# Nanobody mutations against interleukin-36 beta

The target is isoform 2 of interleukin-36 beta.

Target sequence: MNPQREAAPKSYAIRDSRQMVWVLSGNSLIAAPLSRSIKPVTLHLIACRDTEFSDKEKGNMVYLGIKGKDLCLFCAEIQGKPTLQLKEKNIMDLYVEKKAQKPFLFFHNKEGSTSVFQSVSYPGWFIATSTTSGQPIFLTKERGITNNTNFYLDSVE

Starting nanobody (VHH), numbered sequentially along the chain: EVQLVESGGGLVQAGGSLRLSCAASGFTLSRATGTWYRQAPGKEREWVAAISPDDGTAYADSVKGRFTISRDNSKNTVYLQMNSLKPEDTAVYYCNVREEGFNRPYPSYWGQGTQVTVSS

Computed backbone of the complex, before any changes:
């Protein structure tokens, strides 16, 4: 990593252990098998510079967005349940703000060769894919039963 | 009608300075992220610097320490102070504004650009 490169998010192809990729379908991200007719998203990731919500044990704080769209991953309650949403937001606008925008923040941690993303607003809630294809990507407290919370990130240009 | 007018470009010797202005009308800059981009001939437009509504700033690595972005809300204007200019800074510089907290999916407004030429 170039420590002086602060103005561009990192770009990643993302998949889970069952080769499911993330696909933008309407206003939702879904997990689907890679195929010739599927257009997987490229994930944008940029570090949050404000340390207000830092927790070394949970990983570095990041904003997550969709390359080529003004869409960022966002956590808020719907009917009392922490819910993963897409919000119309430019990821660089989040990065430039002095103050961290907590609902957009995730702790990025490594587990082996995989990445894990935990909501900063809702500790203990993780980005997950279902074992059922075509389902929305979601937040869960229950890791490792029927929910995949470990993702492979492969750098892209 | 929103209009952004960039000015302050010109021809300058390497090591010199210029101050670019982006004056907005029909749009309130105090609640917007102001961003400068530049585009050299035959190259893609690149992000240079931005200033947020809470006066956060960020800079591309190639200009950090030499350029300073600022704004004056009373004049509804964003500025880019460019010092220690190099020939590789030669480009058309564009102003872009987006309002924070709007339900708008994209950059809202672009200026027409102002040419900066740095001779060696």
């Amino acid at each position: 990593m170039n420590p002086q490169r602060e103005a561009a998010p990192k770009s990643y192809a993302i998949r889970d252990s069952r080769q499911m990729v993330w696909v933008l379908s309407g206003n939702s991200l879904i997990a689907a098998p890679l195929s010739r007719s599927i257009k997987p998203v490229t994930l944008h990731l940029i570090a949050c510079r404000d340390t207000e919500f830092s927790d070394k044990e949970k990983g570095n704080m990041v904003y997550l967005g969709i390359k080529g769209k003004d869409l960022c991953l966002f956590c808020a309650e719907i009917q009392g349940k922490p819910t993963l949403q897409l919000k119309e937001k430019n990821i660089m606008d989040l990065y430039v703000e002095k103050k961290a925008q907590k609902p957009f923040l995730f702790f990025h941690n490594k587990e082996g060769s995989t990445s894990v993303f935990q909501s900063v607003s809702y500790p203990g809630w993780f980005i997950a894919t279902s074992t059922t294809s075509g389902q929305p990507i979601f937040l869960t407290k229950e890791r490792g039963i029927t929910n995949n919370t470990n993702f492979y990130l492969d750098s892209v240009e | 009608e929103v209009q952004l007018v960039e000015s302050g470009g010109g021809l300058v010797q390497a090591g010199g300075s210029l101050r670019l202005s982006c004056a907005a009308s029909g749009f309130t800059l105090s609640r917007a992220t102001g961003t400068w981009y530049r585009q050299a001939p035959g190259k893609e437009r690149e992000w240079v610097a931005a200033i947020s509504p809470d006066d956060g700033t960020a800079y591309a690595d190639s200009v950090k320490g030499r350029f300073t972005i600022s704004r004056d809300n009373s004049k509804n204007t964003v500025y880019l102070q460019m010092n220690s200019l190099k020939p590789e800074d030669t480009a058309v510089y564009y102003c872009n504004v987006r309002e924070e907290g709007f339900n708008r999916p994209y950059p809202s407004y672009w200026g027409q650009g102002t040419q900066v030429t740095v001779s060696s």

All structures and outcomes here are computed predictions, and none has been checked by experiment.

## Variant 1: A50V, I51Q

A50V and I51Q change adjacent CDR2 residues, and the predicted effect is strongly negative. In the parent, Ala50 rests against Val96 on a target helix, while Ile51 only grazes it. The variant has no reliable bound model. A branched valine may crowd the helix, or polar glutamine may disturb packing within the nanobody, but the two effects cannot be separated. The starting design remains the parent.

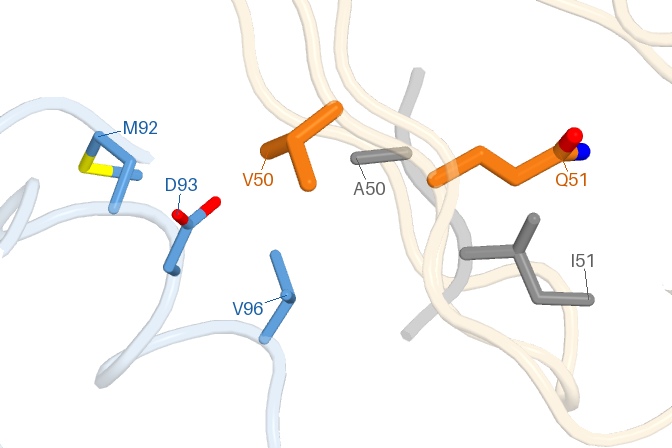
A50V and I51Q near target Met92, Asp93 and Val96, with old side chains in gray, new ones in orange and target residues in blue. The close-ups each come from a single predicted structure, whose polar contacts are dashed; the description keeps to bonds found in a majority of the models.

## Variant 2: T33V

T33V, in CDR1, is predicted to impair binding severely. The parent's Thr33 lies against target Asp93. Valine has nearly the same shape, with a methyl in place of the hydroxyl, yet the complex can no longer be modelled with confidence. Thr33 shows no hydrogen bond to the target, so the contacts do not explain such a large loss in this parent.

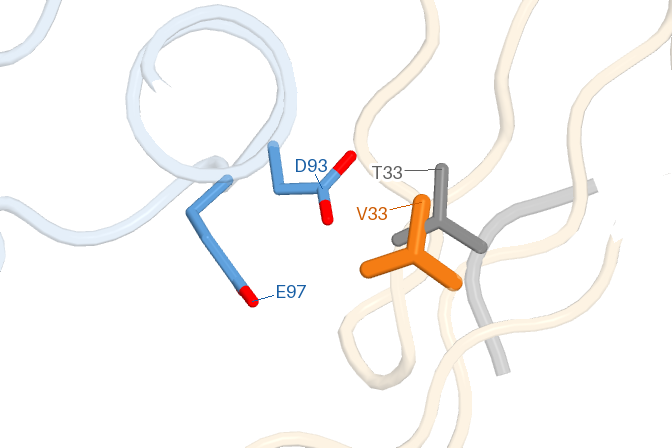
T33V beside target Asp93 and Glu97.

## Variant 3: G101F, R104I

With G101F and R104I in CDR3, the variant underperforms in silico by a wide margin. Binder Gly101 and Arg104 only brush target Lys89 and Glu88, respectively, and no dependable pose emerges once they are replaced. Two hydrophobic side chains may suit this charged patch poorly, or the loop may need glycine's flexibility. Neither mutation is kept.

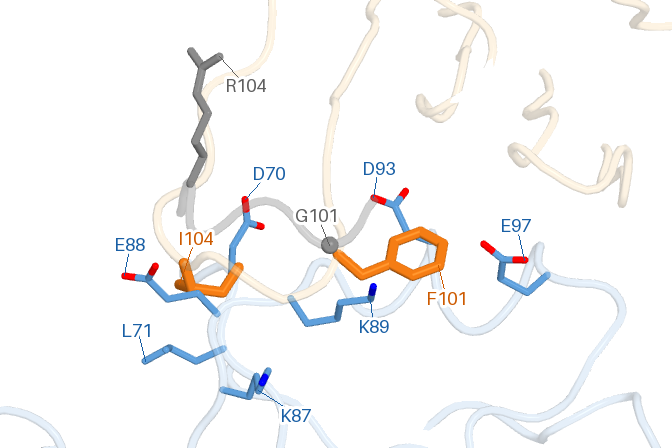
G101F and R104I laid onto the parent's pose, near target Lys87, Glu88 and Lys89.

## Variant 4: S108Q

The CDR3 mutation S108Q is predicted to improve binding. Ser108 makes no consistent contact with the target, whereas Gln108 just reaches Asp70 in a target loop. The longer side chain plausibly brings an amide within range of the carboxylate, although so light a contact is only a partial explanation. This variant becomes the parent.

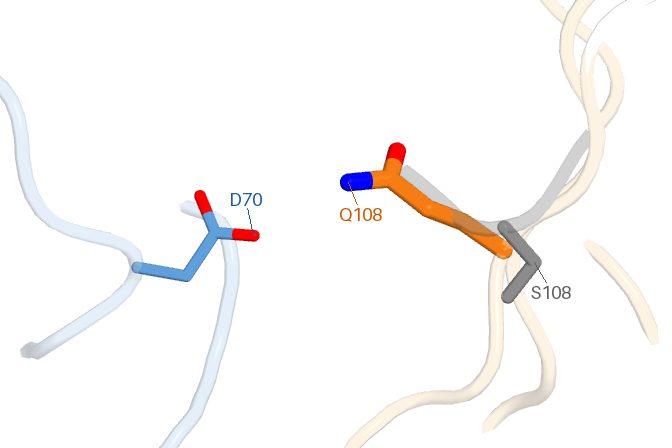
S108Q next to target Asp70.

## Variant 5: D54S, G56D

Adding D54S and G56D in CDR2 gives what is expected to be a much stronger binder. The parent's Asp54 sits against target Glu97 and Lys98 and hydrogen bonds to the backbone of Lys98 and Lys99, which puts its negative charge near that of Glu97. Neutral Ser54 instead hydrogen bonds to Glu97. Where Gly56 only skimmed the target, Asp56 now contacts Glu97 and Lys98 and bonds to the Lys98 backbone, though it too is close to the Glu97 charge.

Elsewhere in the binder, Ser52 gains a hydrogen bond to Glu97 and loses its packing with Val96, Ala58 picks up Val96, and Gln108 forms a hydrogen bond to Asp70. The likely benefit is that hydroxyls now serve Glu97 while an aspartate still holds the target backbone. Neither mutation can be credited alone, and both pass into the new parent.

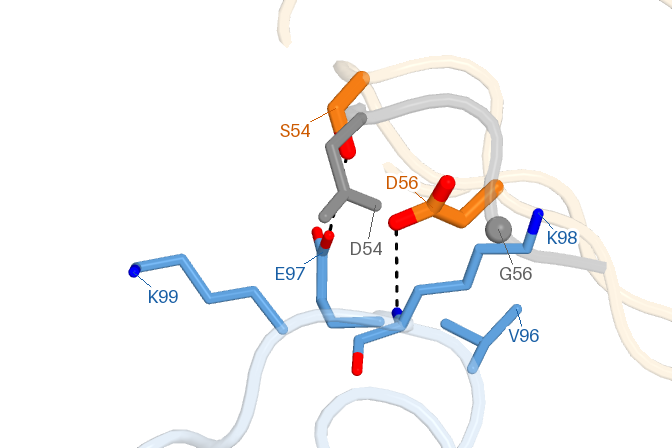
D54S and G56D along target Val96, Glu97, Lys98 and Lys99.

## Variant 6: T57N, N103T

For T57N in CDR2 with N103T in CDR3, the predicted effect is neutral. Binder residue 57 hydrogen bonds to target Arg49 through its own backbone, which asparagine does as threonine did, and residue 103 stays at the fringe of target Glu88. Binder Trp47 gains packing with Val96, while Ser52 and Tyr106 lose theirs with Glu97 and Asp70. These shifts may balance out, and the parent is retained.

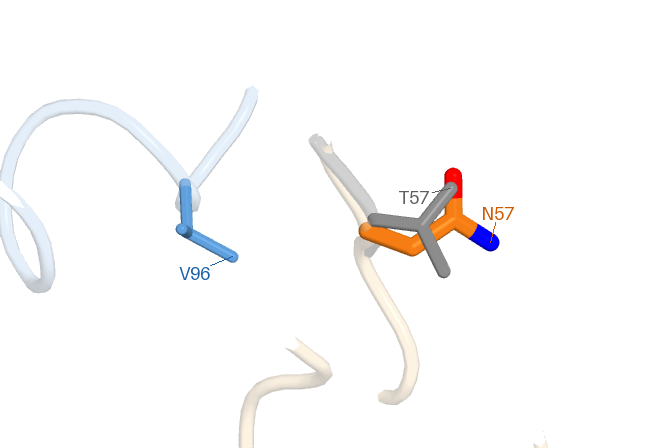
T57N shown with target Val96.

## Variant 7: D56I, T57P, F102G

Together, D56I, T57P and F102G are predicted to impair binding greatly. No trustworthy complex results, so any explanation rests on the parent. Isoleucine cannot reproduce the bond from Asp56 to the target's Lys98 backbone, proline may distort the binder backbone that meets Arg49, and glycine removes the ring that Phe102 sets against target Phe104. Any of these could contribute, and all three mutations are dropped.

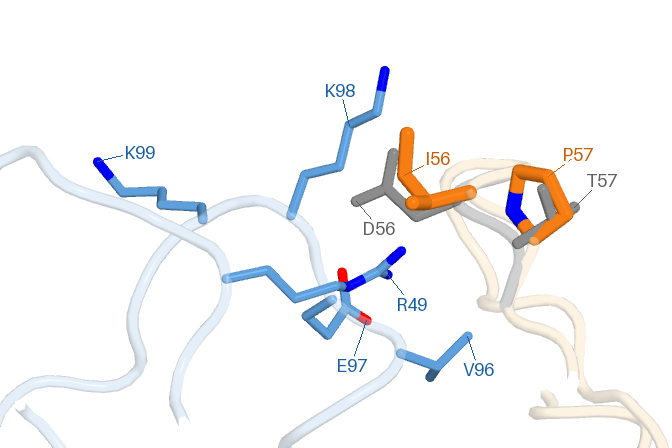
D56I and T57P overlaid on the parent's pose, with target Arg49, Glu97 and Lys98.

## Variant 8: S52I, D56E, R104M

The variant carrying S52I, D56E and R104M is expected to be a far weaker binder. Its placement on the target is uncertain, but each mutation alters a polar contact of the parent. Isoleucine lacks the hydroxyl that Ser52 offers target Glu97, and glutamate extends the carboxylate that meets the Lys98 backbone. Methionine cannot form the salt bridge that binder Arg104 makes with target Glu88 in this parent.

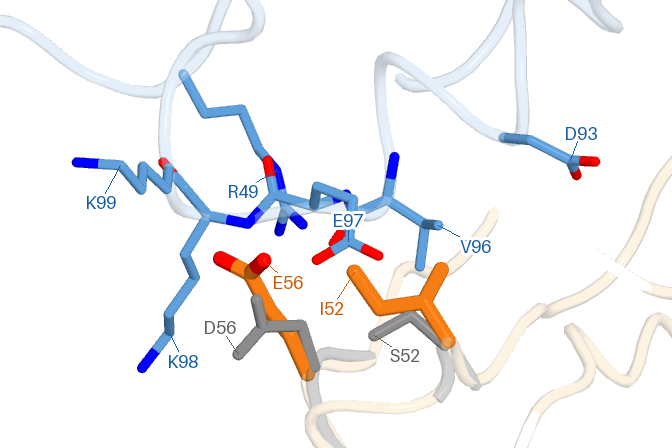
D56E and S52I placed on the parent's pose, near target Val96, Glu97 and Lys98.

## Variant 9: S52Y, A58F, N103L

S52Y, A58F and N103L have a sharply negative predicted effect. In the parent, the small Ser52 bonds to target Glu97 and Ala58 fits against Tyr95 and Val96, while Asn103 hardly reaches Glu88. Aromatic rings at two close contacts may hold CDR2 away from the target. With no credible bound structure, crowding remains an inference, and the parent stands.

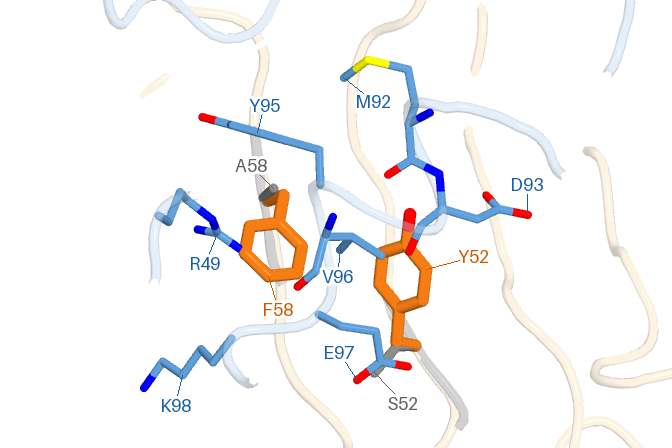
S52Y and A58F superimposed on the parent's pose, by target Tyr95, Val96 and Glu97.

## Variant 10: T35W, A58L

Combining T35W in CDR1 with A58L in CDR2 yields a variant that underperforms in silico. Thr35 scarcely meets target Asp93, whereas Trp35 hydrogen bonds to it and lies against Met92 and Val96. Leu58 keeps alanine's contacts with Tyr95 and Val96. Binder Thr33 and Trp47 also gain contacts, with Val96 and Glu6 respectively.

However, Trp47 leaves target Met92, the hydrogen bonds from Thr57 to Arg49 and from Gln108 to Asp70 disappear, and binder Glu46 approaches the like-charged target Glu6. The extra bulk seems to shift the nanobody, costing more than the new contacts return. Neither mutation is carried forward.

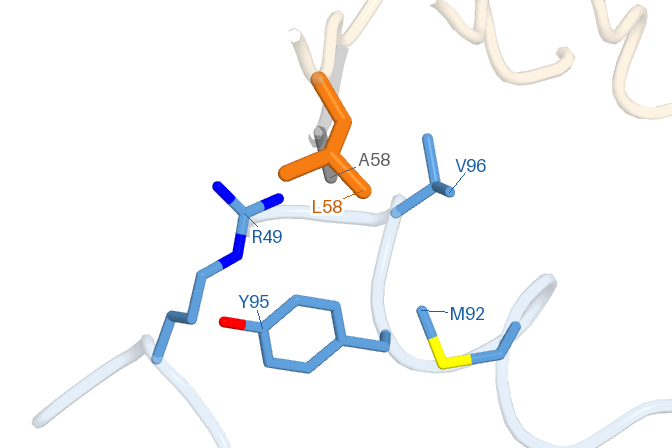
A58L among target Arg49, Met92, Tyr95 and Val96.

## Variant 11: A50F

On its own, A50F is predicted to impair binding drastically. The methyl of binder Ala50 sits directly against target Val96, and with phenylalanine there the model finds no convincing pose. Although a ring suits valine chemically, there is probably no room for it. This agrees with the loss seen when A50V accompanied I51Q.

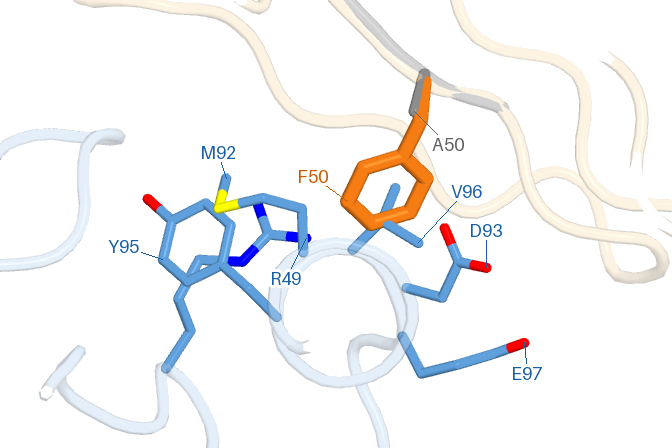
A50F laid onto the parent's pose, facing target Met92, Tyr95 and Val96.

## Variant 12: A50F, T57F, A58D

When A50F is joined by T57F and A58D, the predicted effect is strongly negative. No well-defined complex is obtained. A58D puts a charge where the binder meets the largely nonpolar Tyr95 and Val96, and T57F adds bulk at the residue whose backbone bonds to Arg49. Since A50F alone produces a large loss, the variant says little about these other two mutations.

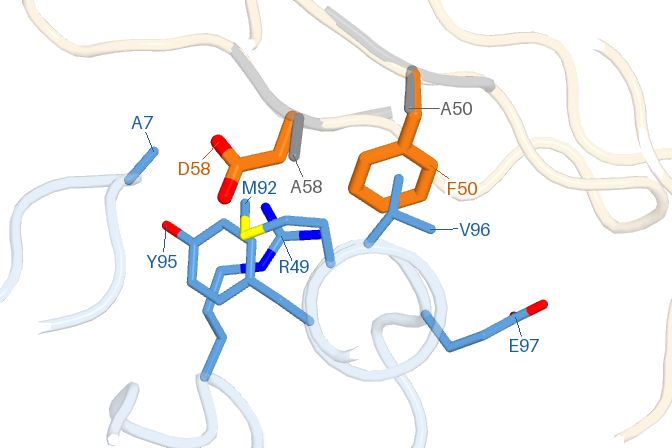
A58D and A50F overlaid on the parent's pose, near target Arg49, Met92, Tyr95 and Val96.

## Variant 13: D56Y, G101S

A much weaker binder is expected from D56Y with G101S. Tyrosine removes the like-charge pairing of binder Asp56 with target Glu97, but also the compact group that bonds to the Lys98 backbone. Gly101 only grazes target Glu88 and Lys89, so serine might act through the shape of CDR3. The variant cannot be placed reliably, which leaves the cause open.

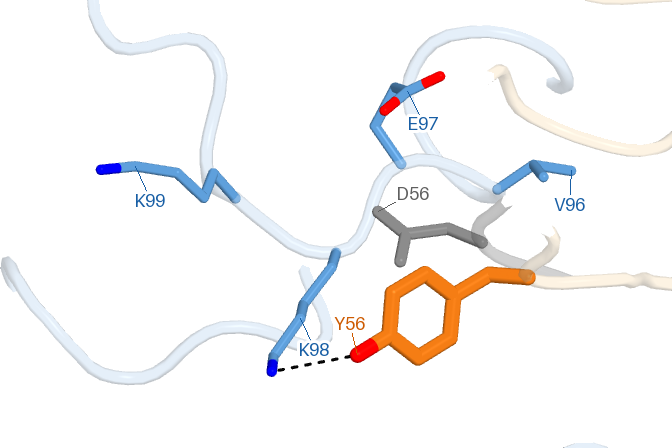
D56Y beside target Val96, Glu97, Lys98 and Lys99.

## Variant 14: I51P, S54G

The CDR2 pair I51P and S54G underperforms heavily in silico. Ile51 has little contact with target Val96, but proline could disrupt the backbone leading into the binder's loop. Glycine removes the hydroxyl through which Ser54 bonds to target Glu97 and may loosen the turn. No firm pose is available to distinguish these ideas, and the parent is unchanged.

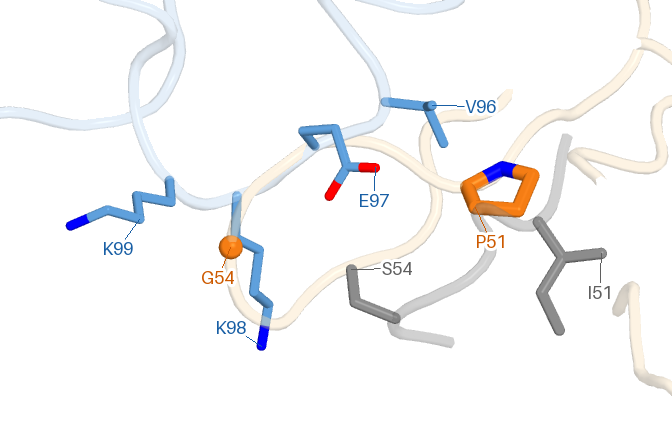
I51P and S54G placed on the parent's pose, along target Val96 to Lys99.

## Variant 15: T33V, F102D, Y106M

With T33V, F102D and Y106M, the variant outperforms the parent in silico. Val33 lies against target Asp93 as threonine did. Asp102 gives up phenylalanine's contact with target Phe104 and lightly touches Lys87, whose charge complements it. Met106 retains tyrosine's packing with target Asp70 and Glu88, and its backbone adds a hydrogen bond to Glu88.

CDR3 may settle better along this target strand, but no single mutation can be credited. T33V alone was very damaging in the starting design, so its effect appears to depend on the surrounding sequence. All three mutations enter the new parent.

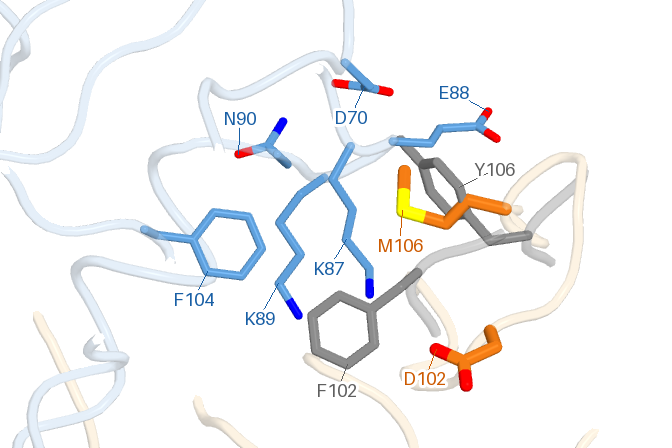
Y106M and F102D with target Asp70, Lys87, Glu88 and Phe104.

## Variant 16: S54G, D56T

S54G with D56T is predicted to impair binding severely. Glycine again deletes the hydroxyl that bonds to target Glu97, and branched, neutral threonine may not reach the Lys98 backbone as Asp56 does. The bound arrangement is unresolved, but a weakened hold on this target loop is a plausible cause. The parent is kept.

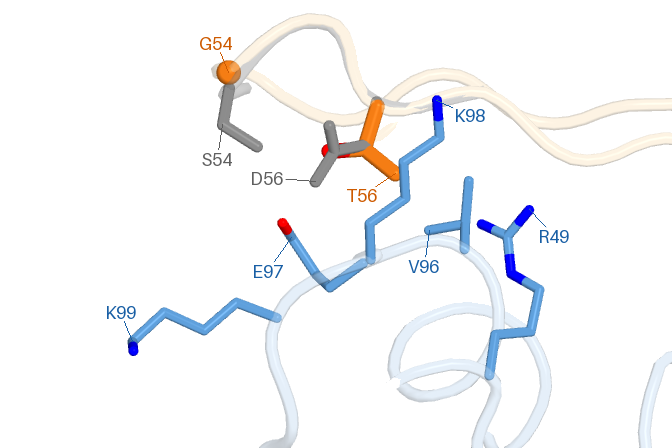
D56T and S54G superimposed on the parent's pose, near target Glu97, Lys98 and Lys99.

## Final design: T33V, D54S, G56D, F102D, Y106M, S108Q

Variant 15 is the best design overall. Its interface is modelled with confidence, and it is expected to be a much stronger binder than the starting nanobody.

Final sequence: EVQLVESGGGLVQAGGSLRLSCAASGFTLSRAVGTWYRQAPGKEREWVAAISPSDDTAYADSVKGRFTISRDNSKNTVYLQMNSLKPEDTAVYYCNVREEGDNRPMPQYWGQGTQVTVSS

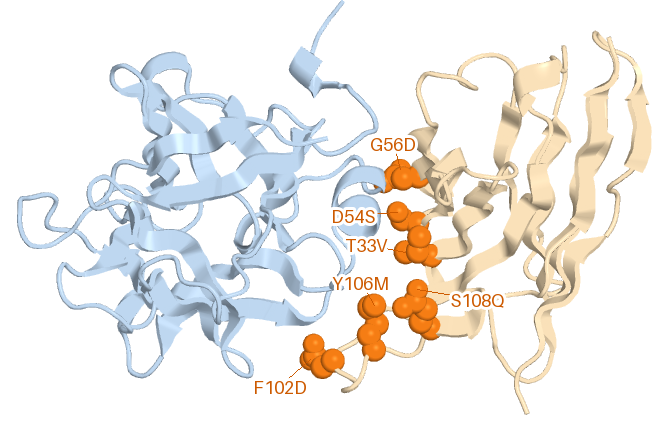
The whole final complex, with the target in pale blue, the binder in pale orange and side chains that differ from the start as orange spheres.

## What the predictions favor

Against the target's Met92 to Val96 helix, the predictions favor small nonpolar side chains at binder positions 50 and 58, with framework Trp47 covering Met92. Target Asp93 takes a salt bridge from binder Arg98 and packing from a compact residue at 33, where valine is tolerated only in some contexts. Trp47 and Arg98 are never varied, so their roles are inferred from contacts alone.

At the target's Glu97 to Lys99 loop, short polar groups are preferred: Ser52 and Ser54 for Glu97, and Asp56 for the Lys98 backbone, despite the nearby like charge. Position 57 reaches target Arg49 through its backbone and appears to accept threonine or asparagine. In CDR3, the favored combination has Met106 against target Asp70 and Glu88, with the Gln108 amide bonding to Asp70.

The clearest thing to avoid is bulk at position 50. The predictions also disfavor variants with large residues at 35, 52 or 58, proline in CDR2, glycine at 54 or a replacement for Asp56, though each of these changes is seen only alongside other mutations.